# Reading an antibody interface on a helical DUF4164 protein

A lone tryptophan sits among the acidic and hydrophobic side chains of a helical site on the target, a DUF4164 domain-containing protein from Rhodospirillales. The binder is an antibody Fv. Every structure and binding outcome here comes from computation, not measurement.

Target sequence: MIDQLKEERNRLDQQLDDALHTFAEYEEGMNVRWQTADANGRQDLMAERSRVEEELGIVTIVLRLDEIREALDAAEASRLG

Starting binder: VH: QVQLQESGPGLVKPSETLSLTCTVSGFTNTIHPIHWVRQAPGKGLEWLGVIYPSSGTQYNTPFTSRLTISVDTSKNQFSLKLSSVTAADTAVYYCARHGGRLKSHWGQGTLVTVSS VL: EIVLTQSPDFQSVTPKEKVTITCRASQSVTFYLHWYQQKPDQSPKLLIKHVSGSASGIPSRFSGSGSGTDFTLTINSLEAEDAATYYCQQSFFSSYTFGQGTKLEIK

Predicted structure:
């Protein structure tokens, strides 16, 4: 169980790094549109950004990594405890 | 691998323009954004702005009227110009790259003193 | 814009102790929060990216946690070489800012 959680964490860390790289490329491409947009256009761009972030799975991976961290911390506290 | 080096005059007179160059060497230099950050003696880090080589610049709000960041892709050089300097602009100036898979790379920094 | 406030400003610590540094953002940066270490006369060095991701080559005693507006850098079992100033930095879209820094000294 602990070894399986650590392996899952390592896989998800790599997946997150890959997704964030793709997201950074998206954000760099979006910068031109941001600088020429009015207030309504910028609001639309922030909504689009959130959808792209979700489609890349970033939020899901972060939430699962938080769950794994909590589980590993609990296991370490029980071992010491 | 990727290395960044700042260069420019160490001393600038008040009211003049501070001008610095960041030379980037390594595999791919001009595709990624370059940031400029400064640090006044004994103080913290202050972000100045970023240039996206294909899409333009963003500046920290206090600097929008005085700061210009540019790139010369043929020389792999990024430039910073800060006009109308005062003693408050005395600092170590850094250029840096940030990114997902890319390691954070910082230059060594160059001290610029604004003094008569 | 977004202000990052670190706590404490300064801490004198004994080797082997656990050290906790906090960073509070004036508005949510979600998880676009990073930690840097800076030793005297050196450039800043990335420690932790995106709240909890260790940068390449960073010792496992460094860890990060938090989300939204409240973030923590933890150093488990401090070593003498960890004496440095630590900065949080946010990269939420359109602006970047640093916290004011936390200086750690060895007792």
């Amino acid at each position: 169980m602990i070894d399986q959680l650590k392996e899952e964490r390592n896989r998800l860390d790599q997946q997150l790094d890959d997704a964030l790289h793709t997201f950074a490329e998206y954000e760099e491409g979006m910068n031109v549109r941001w600088q020429t947009a009015d207030a309504n256009g910028r609001q639309d761009l922030m909504a689009e950004r959130s959808r792209v972030e979700e489609e890349l799975g970033i939020v899901t991976i972060v939430l699962r990594l938080d769950e794994i961290r909590e589980a590993l911390d609990a296991a370490e506290a029980s071992r010491l405890g | 691998q990727v290395q960044l080096q700042e260069s420019g005059p160490g001393l600038v007179k008040p009211s003049e323009t501070l001008s610095l160059t960041c030379t980037v060497s390594g595999f791919t230099n001009t595709i990624h954004p370059i940031h400029w950050v400064r640090q006044a003696p004994g103080k913290g880090l202050e972000w100045l702005g970023v240039i996206y080589p294909s899409s333009g610049t963003q500046y920290n709000t206090p600097f929008t009227s005085r700061l210009t960041i540019s790139v010369d892709t043929s020389k792999n050089q990024f430039s910073l110009k800060l006009s109308s300097v005062t003693a408050a602009d005395t600092a170590v100036y850094y250029c840096a790259r940030h990114g997902g898979r890319l390691k954070s790379h910082w230059g060594q920094g160059t001290l610029v003193t604004v003094s008569s | 814009e977004i202000v990052l406030t670190q706590s404490p400003d300064f801490q004198s610590v004994t080797p082997k102790e656990k050290v906790t540094i906090t960073c509070r953002a004036s508005q949510s940066v979600t998880f676009y929060l990073h930690w840097y270490q800076q030793k005297p006369d050196q450039s800043p060095k990335l420690l932790i990216k995106h709240v909890s991701g260790s940068a390449s080559g960073i010792p496992s005693r460094f860890s990060g946690s938090g989300s939204g507006t409240d973030f923590t850098l933890t150093i488990n079992s401090l070593e003498a070489e960890d004496a440095a100033t630590y900065y949080c930095q946010q990269s939420f879209f359109s602006s970047y800012t640093f916290g004011q820094g936390t200086k750690l000294e060895i007792k």

Binder residues are marked HC (heavy chain) or LC (light chain) and numbered sequentially along each chain; unmarked residues belong to the target. Each trial mutates the working design, the best variant so far.

## The light-chain aromatics and heavy-chain CDR-H2

What happens when HC Ser55 to Thr is paired with LC Phe93 to Tyr? The variant scores below the start, which remains the working design. LC Phe93, in CDR-L3, nestles among Glu27, Met30, Trp34, Met46 and Arg49, while HC Ser55 only grazes Glu28, Asn31 and Val32. A hydroxyl may suit the largely hydrophobic pocket poorly, but the variant cannot be placed reliably, and either mutation could be responsible.

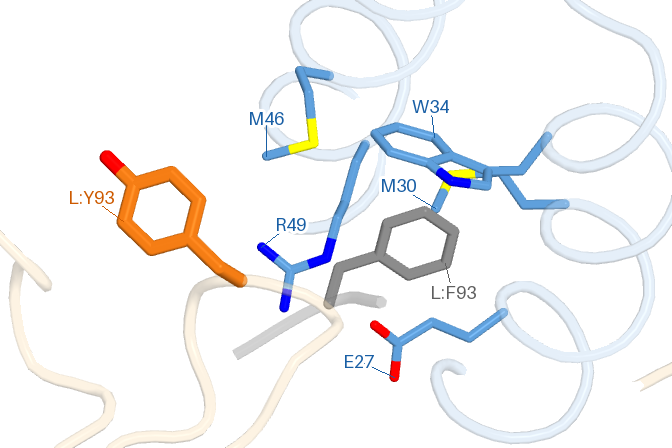
LC Phe93 to Tyr, with the old side chain gray, the new one orange and target Glu27, Met30, Trp34, Met46 and Arg49 blue. Dashes in these pictures mark polar contacts in a single prediction; the description keeps to bonds found in a majority of the models.

How does LC Tyr32 to Trp fare alone? It scores below the working design and is dropped. This CDR-L1 tyrosine lies against Glu53 and hydrogen bonds to it. The variant has no dependable pose, but a bulkier ring without the hydroxyl probably cannot reproduce that arrangement.

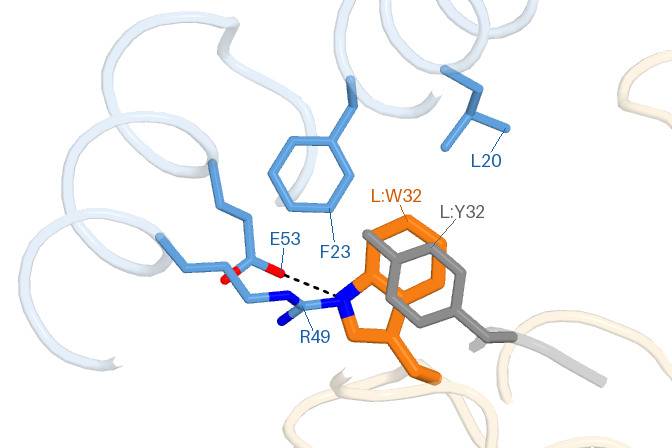
LC Tyr32 to Trp beside target Leu20, Phe23, Arg49 and Glu53.

What about HC Pro33 to Asn with LC Tyr32 to Gln? This pair also scores below the working design. HC Pro33 has no stable target contact, though it may shape CDR-H1. Glutamine can donate a hydrogen bond but lacks the ring that rests on Glu53. With the new pose uncertain, both explanations remain guesses.

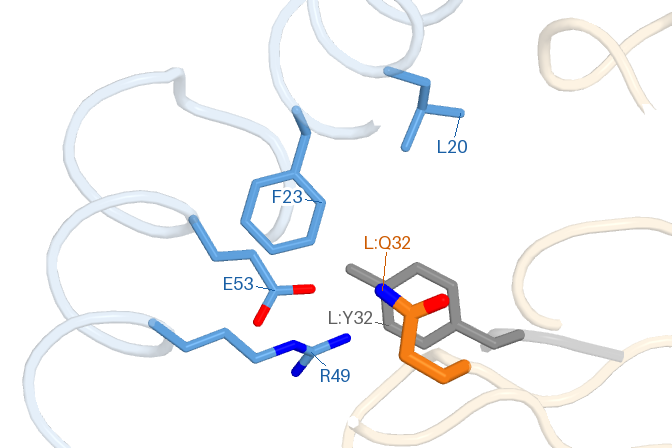
LC Tyr32 to Gln near target Leu20, Phe23, Arg49 and Glu53.

Where do HC Gln58 to Leu and LC Phe31 to Tyr leave the design? They score about level with it, and neither is kept. HC Leu58 trades a hydrogen bond to Asn31 for packing against Asn31, Val32 and Gln35. LC Phe31 touches Glu53, Ile58 and Val62, whereas the tyrosine, in a shifted pose, retains only Val62. Gains and losses may cancel.

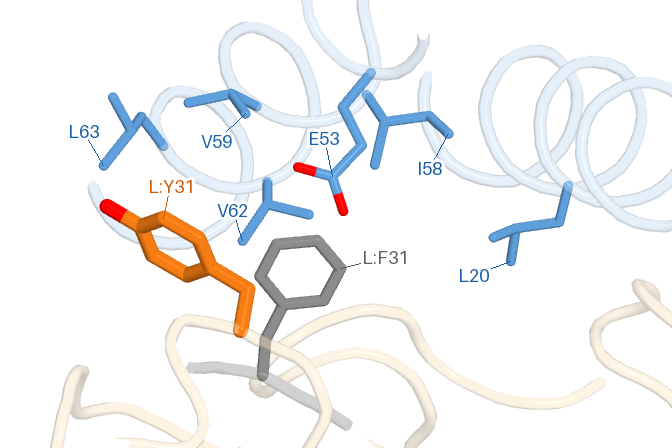
LC Phe31 to Tyr among target residues including Glu53, Ile58 and Val62.

What does HC Ser54 to Gly do? The score hardly moves, so the serine stays. It only brushes Glu28, and glycine makes no lasting contact. LC Ser94 also leaves Trp34, suggesting that neither contact matters much here.

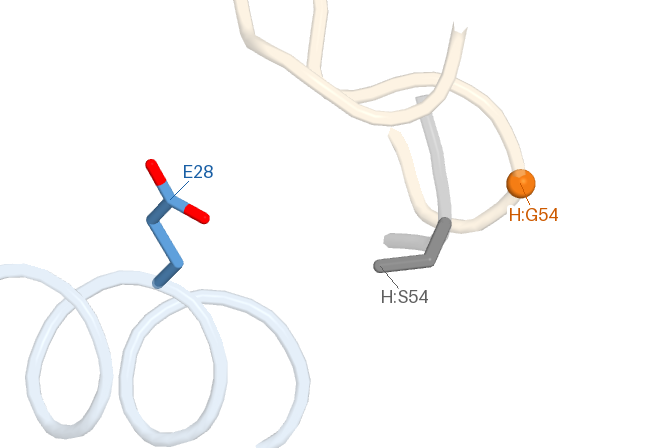
HC Ser54 to Gly next to target Glu28.

How do HC Ser55 to Val and LC Phe92 to Val compare? Together they score below the working design. LC Phe92 lies against Met46 and Arg49, which a short valine may struggle to reach, while HC Ser55 has only glancing contacts to lose. No trustworthy pose emerges to test that reading.

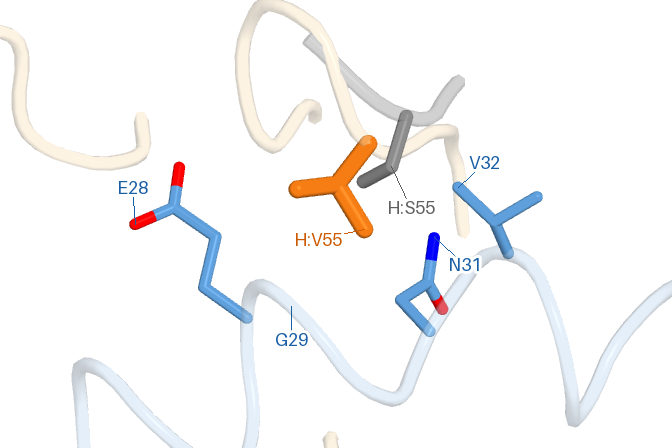
HC Ser55 to Val, laid onto the earlier design's pose, with target Glu28, Gly29, Asn31 and Val32.

## The loops along the acidic helix

What follows from HC Gln58 to Leu with HC Arg101 to Ser? The pair scores above the working design and replaces it. HC Leu58 again exchanges the Asn31 hydrogen bond for packing on Asn31, Val32 and Gln35. In CDR-H3, HC Arg101 gives up its Asp18 salt bridge and His21 contact, and the serine settles against Asp17. Hydrogen bonds appear from HC Tyr52 to Asn31 and HC Ser55 to Glu28. The overall fit may outweigh the lost salt bridge, though neither mutation earns sole credit.

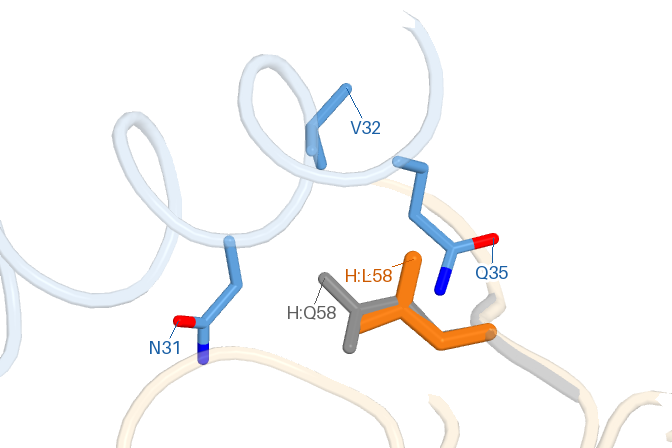
HC Gln58 to Leu, with the old binder laid onto the new pose, beside target Asn31, Val32 and Gln35.

How does HC Tyr52 to Arg perform? It scores roughly level and is not carried forward. The tyrosine rests on Glu28 and hydrogen bonds to Asn31; arginine instead touches Ala24 and forms a salt bridge with Glu28. The pose shifts, costing HC Ser55 its hydrogen bond and HC Leu58 some packing, which may offset the charge pairing.

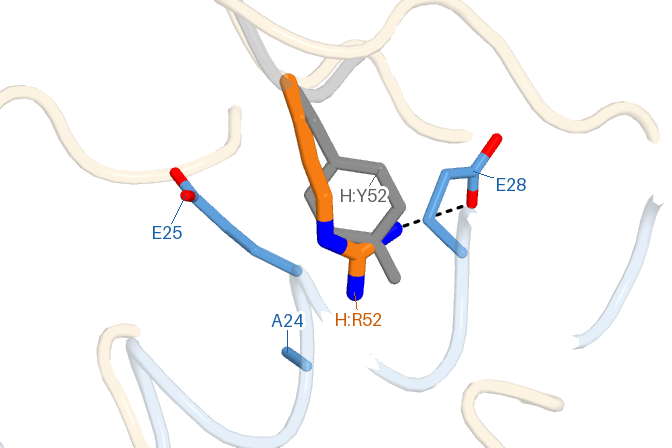
HC Tyr52 to Arg, with the old binder laid onto the new pose, near target Ala24, Glu25 and Glu28.

And LC Gly53 to Arg, in CDR-L2? This mutation scores above the working design and is kept. Glycine scarcely reaches Asp13, whereas arginine forms salt bridges with Asp13 and Asp17 and lies against Leu16. A long, positively charged side chain appears well matched to acids flanking a hydrophobic residue.

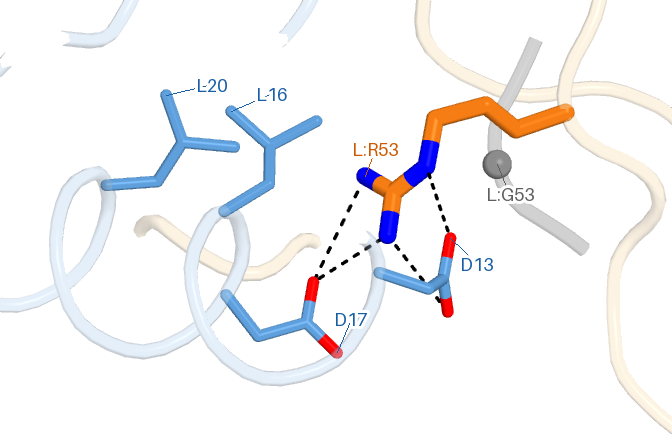
LC Gly53 to Arg with target Asp13, Leu16, Asp17 and Leu20.

## The flanks near Val62 and Asn31

What comes of LC Phe31 to Ile plus LC Phe92 to Glu? The result scores far below the working design. LC Ile31 keeps Val62 but loses Ile58, and LC Glu92 swaps packing on Met46 and Arg49 for a salt bridge to Arg49. As the binder shifts, LC Phe93 loses Trp34 and Met46. The new charge pair seems a poor substitute for aromatic packing.

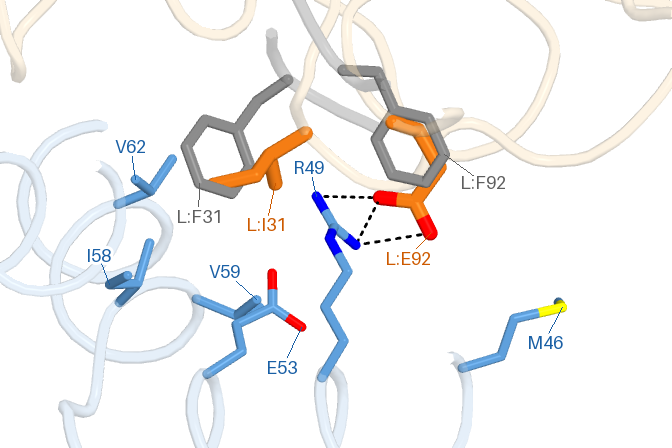
LC Phe31 to Ile and LC Phe92 to Glu, with target residues including Met46, Arg49, Ile58 and Val62.

Where does HC Pro33 to Ile with HC Leu58 to His land? It scores far below the working design. HC Pro33 only skims Glu28, while its replacement leans on His21. HC His58 barely meets Asn31, where leucine packs against both Asn31 and Gln35. The pose moves, breaking the HC Tyr52 hydrogen bond and the HC Ser101 contact, so the cost may be spread across several loops.

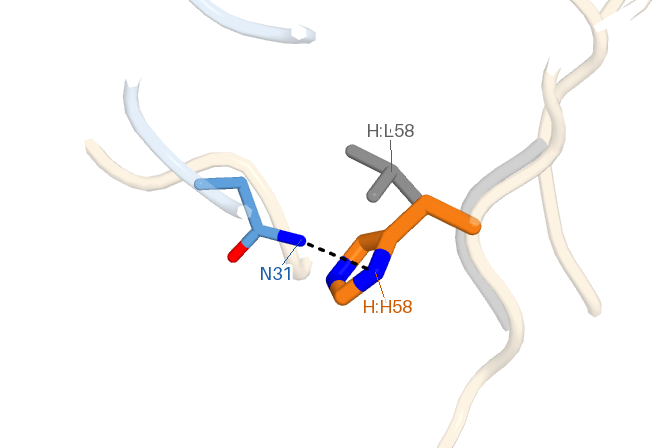
HC Leu58 to His, with the old binder laid onto the new pose, beside target Asn31.

What if HC Leu58 to Ile accompanies LC Phe31 to Arg? The variant scores below the working design and is set aside. HC Ile58 preserves the contacts with Asn31 and Gln35, but LC Arg31 keeps Val62 while losing Ile58. Charge on this hydrophobic patch is a plausible cause, although the trial does not isolate it.

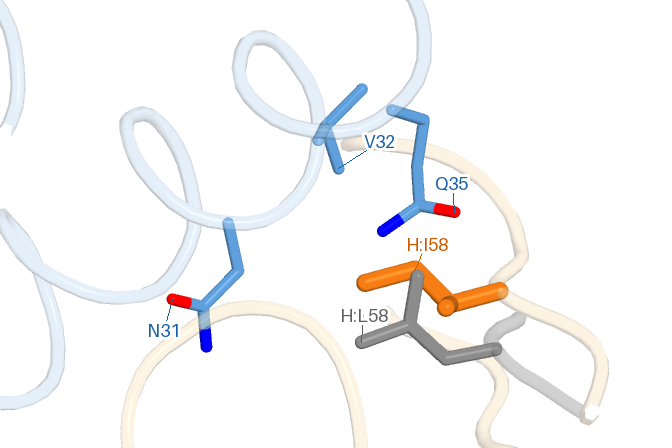
HC Leu58 to Ile against target Asn31, Val32 and Gln35.

## The center, around Leu20, Glu27 and Glu53

How do HC Tyr52 to Arg and HC Gly100 to Arg fare together? They score above the working design, and both are carried forward. HC Gly100 hardly touches Leu20 and Ala24; arginine packs against Leu20 and forms a salt bridge with Glu27, despite the like charge of nearby Arg49. HC Arg52 keeps the Glu28 contact without the Asn31 hydrogen bond. HC Ser54 and HC Ser55 gain backbone hydrogen bonds to Glu28, while HC Leu58 loses its packing. HC Arg100 may contribute more, since HC Arg52 alone changes little, but that comparison uses an earlier design.

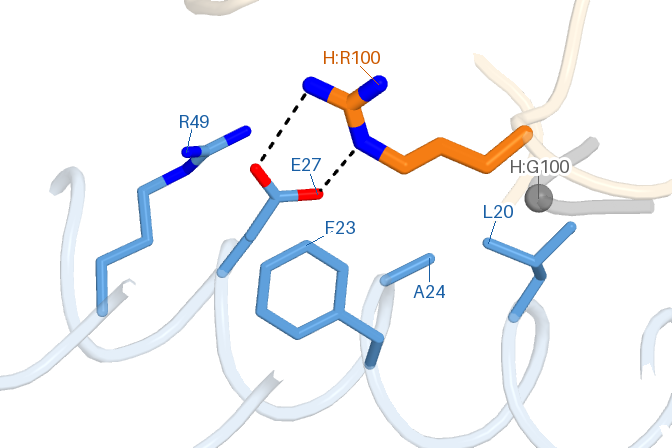
HC Gly100 to Arg among target Leu20, Phe23, Ala24, Glu27 and Arg49.

What is the effect of HC Arg100 to Tyr with LC Tyr32 to Phe? The combination scores far below the working design. HC Tyr100 contacts Leu20, His21 and Ala24 and makes a backbone hydrogen bond to Asp17, but the Glu27 salt bridge is gone. LC Phe32 leaves Glu53 for Leu20, Phe23 and Arg49 in a shifted pose. Extra packing apparently cannot replace these polar links.

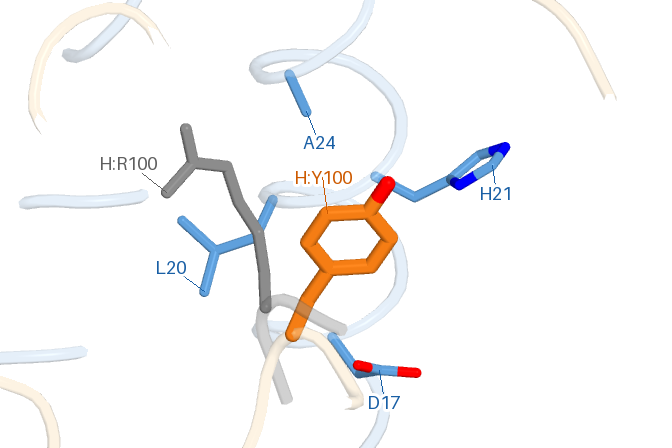
HC Arg100 to Tyr, with the old binder laid onto the new pose, near target Asp17, Leu20, His21 and Ala24.

How about HC Ser54 to Asn with LC Tyr32 to Val? This too scores far below the working design. HC Asn54 loses the serine's hold on Glu28, and LC Val32 loses Glu53, merely grazing Glu27 and Arg49. The binder moves and HC Arg100 parts from Glu27, suggesting that these contacts depend on one another.

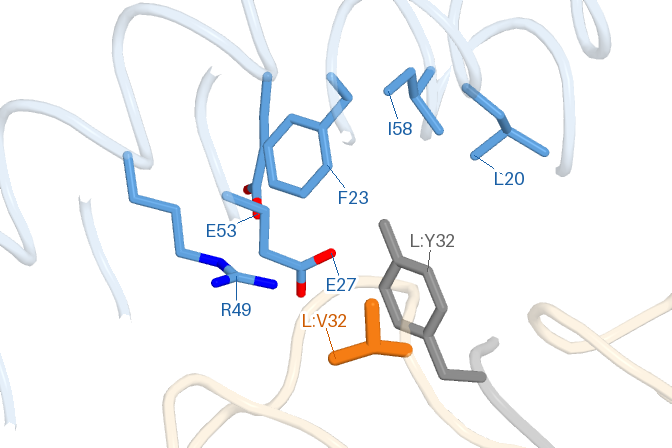
LC Tyr32 to Val with target residues including Glu27, Arg49 and Glu53.

What do LC Tyr32 to Arg and LC His50 to Ala bring? They score far below the working design, which stands. They remove the tyrosine bonded to Glu53 and the histidine resting on Leu20. Arginine could in principle pair with Glu53, but without a reliable pose the contacts cannot explain the result.

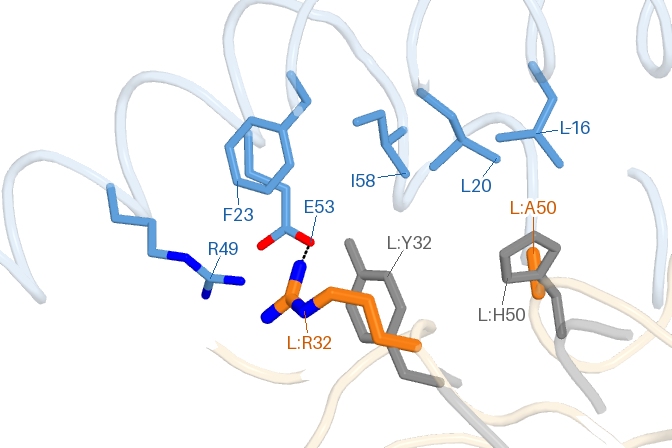
LC Tyr32 to Arg and LC His50 to Ala, with target residues including Leu20, Arg49 and Glu53.

## The whole interface

The best design overall scores far above the start and has a confidently predicted interface. It carries HC Tyr52 to Arg, HC Gln58 to Leu, HC Gly100 to Arg, HC Arg101 to Ser and LC Gly53 to Arg.

Its sequence: VH: QVQLQESGPGLVKPSETLSLTCTVSGFTNTIHPIHWVRQAPGKGLEWLGVIRPSSGTLYNTPFTSRLTISVDTSKNQFSLKLSSVTAADTAVYYCARHGRSLKSHWGQGTLVTVSS VL: EIVLTQSPDFQSVTPKEKVTITCRASQSVTFYLHWYQQKPDQSPKLLIKHVSRSASGIPSRFSGSGSGTDFTLTINSLEAEDAATYYCQQSFFSSYTFGQGTKLEIK

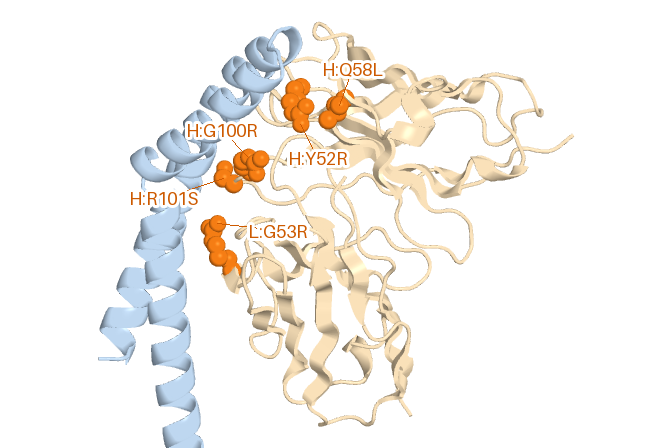
The final complex, with the target pale blue, the binder pale orange and side chains that differ from the start as orange spheres.

The predictions favor arginines that combine a salt bridge with hydrophobic packing: LC Arg53 at Asp13, Asp17 and Leu16, and, less cleanly isolated, HC Arg100 at Glu27 and Leu20. HC Arg52, HC Ser54 and HC Ser55 gather around Glu28, with the small HC Ser101 beside Asp17.

They also favor keeping the light-chain rings: LC Phe93 at Trp34 and its neighboring methionines, LC Phe92 on Met46, LC Phe31 on Ile58 and Val62, and LC His50 on Leu20, though this evidence comes from paired mutations. The case is firmest for LC Tyr32 at Glu53, since every variant replacing it scores lower.

For predicted binding, avoid shrinking these rings or exchanging them for charges, and weigh any new salt bridge against the contacts it displaces.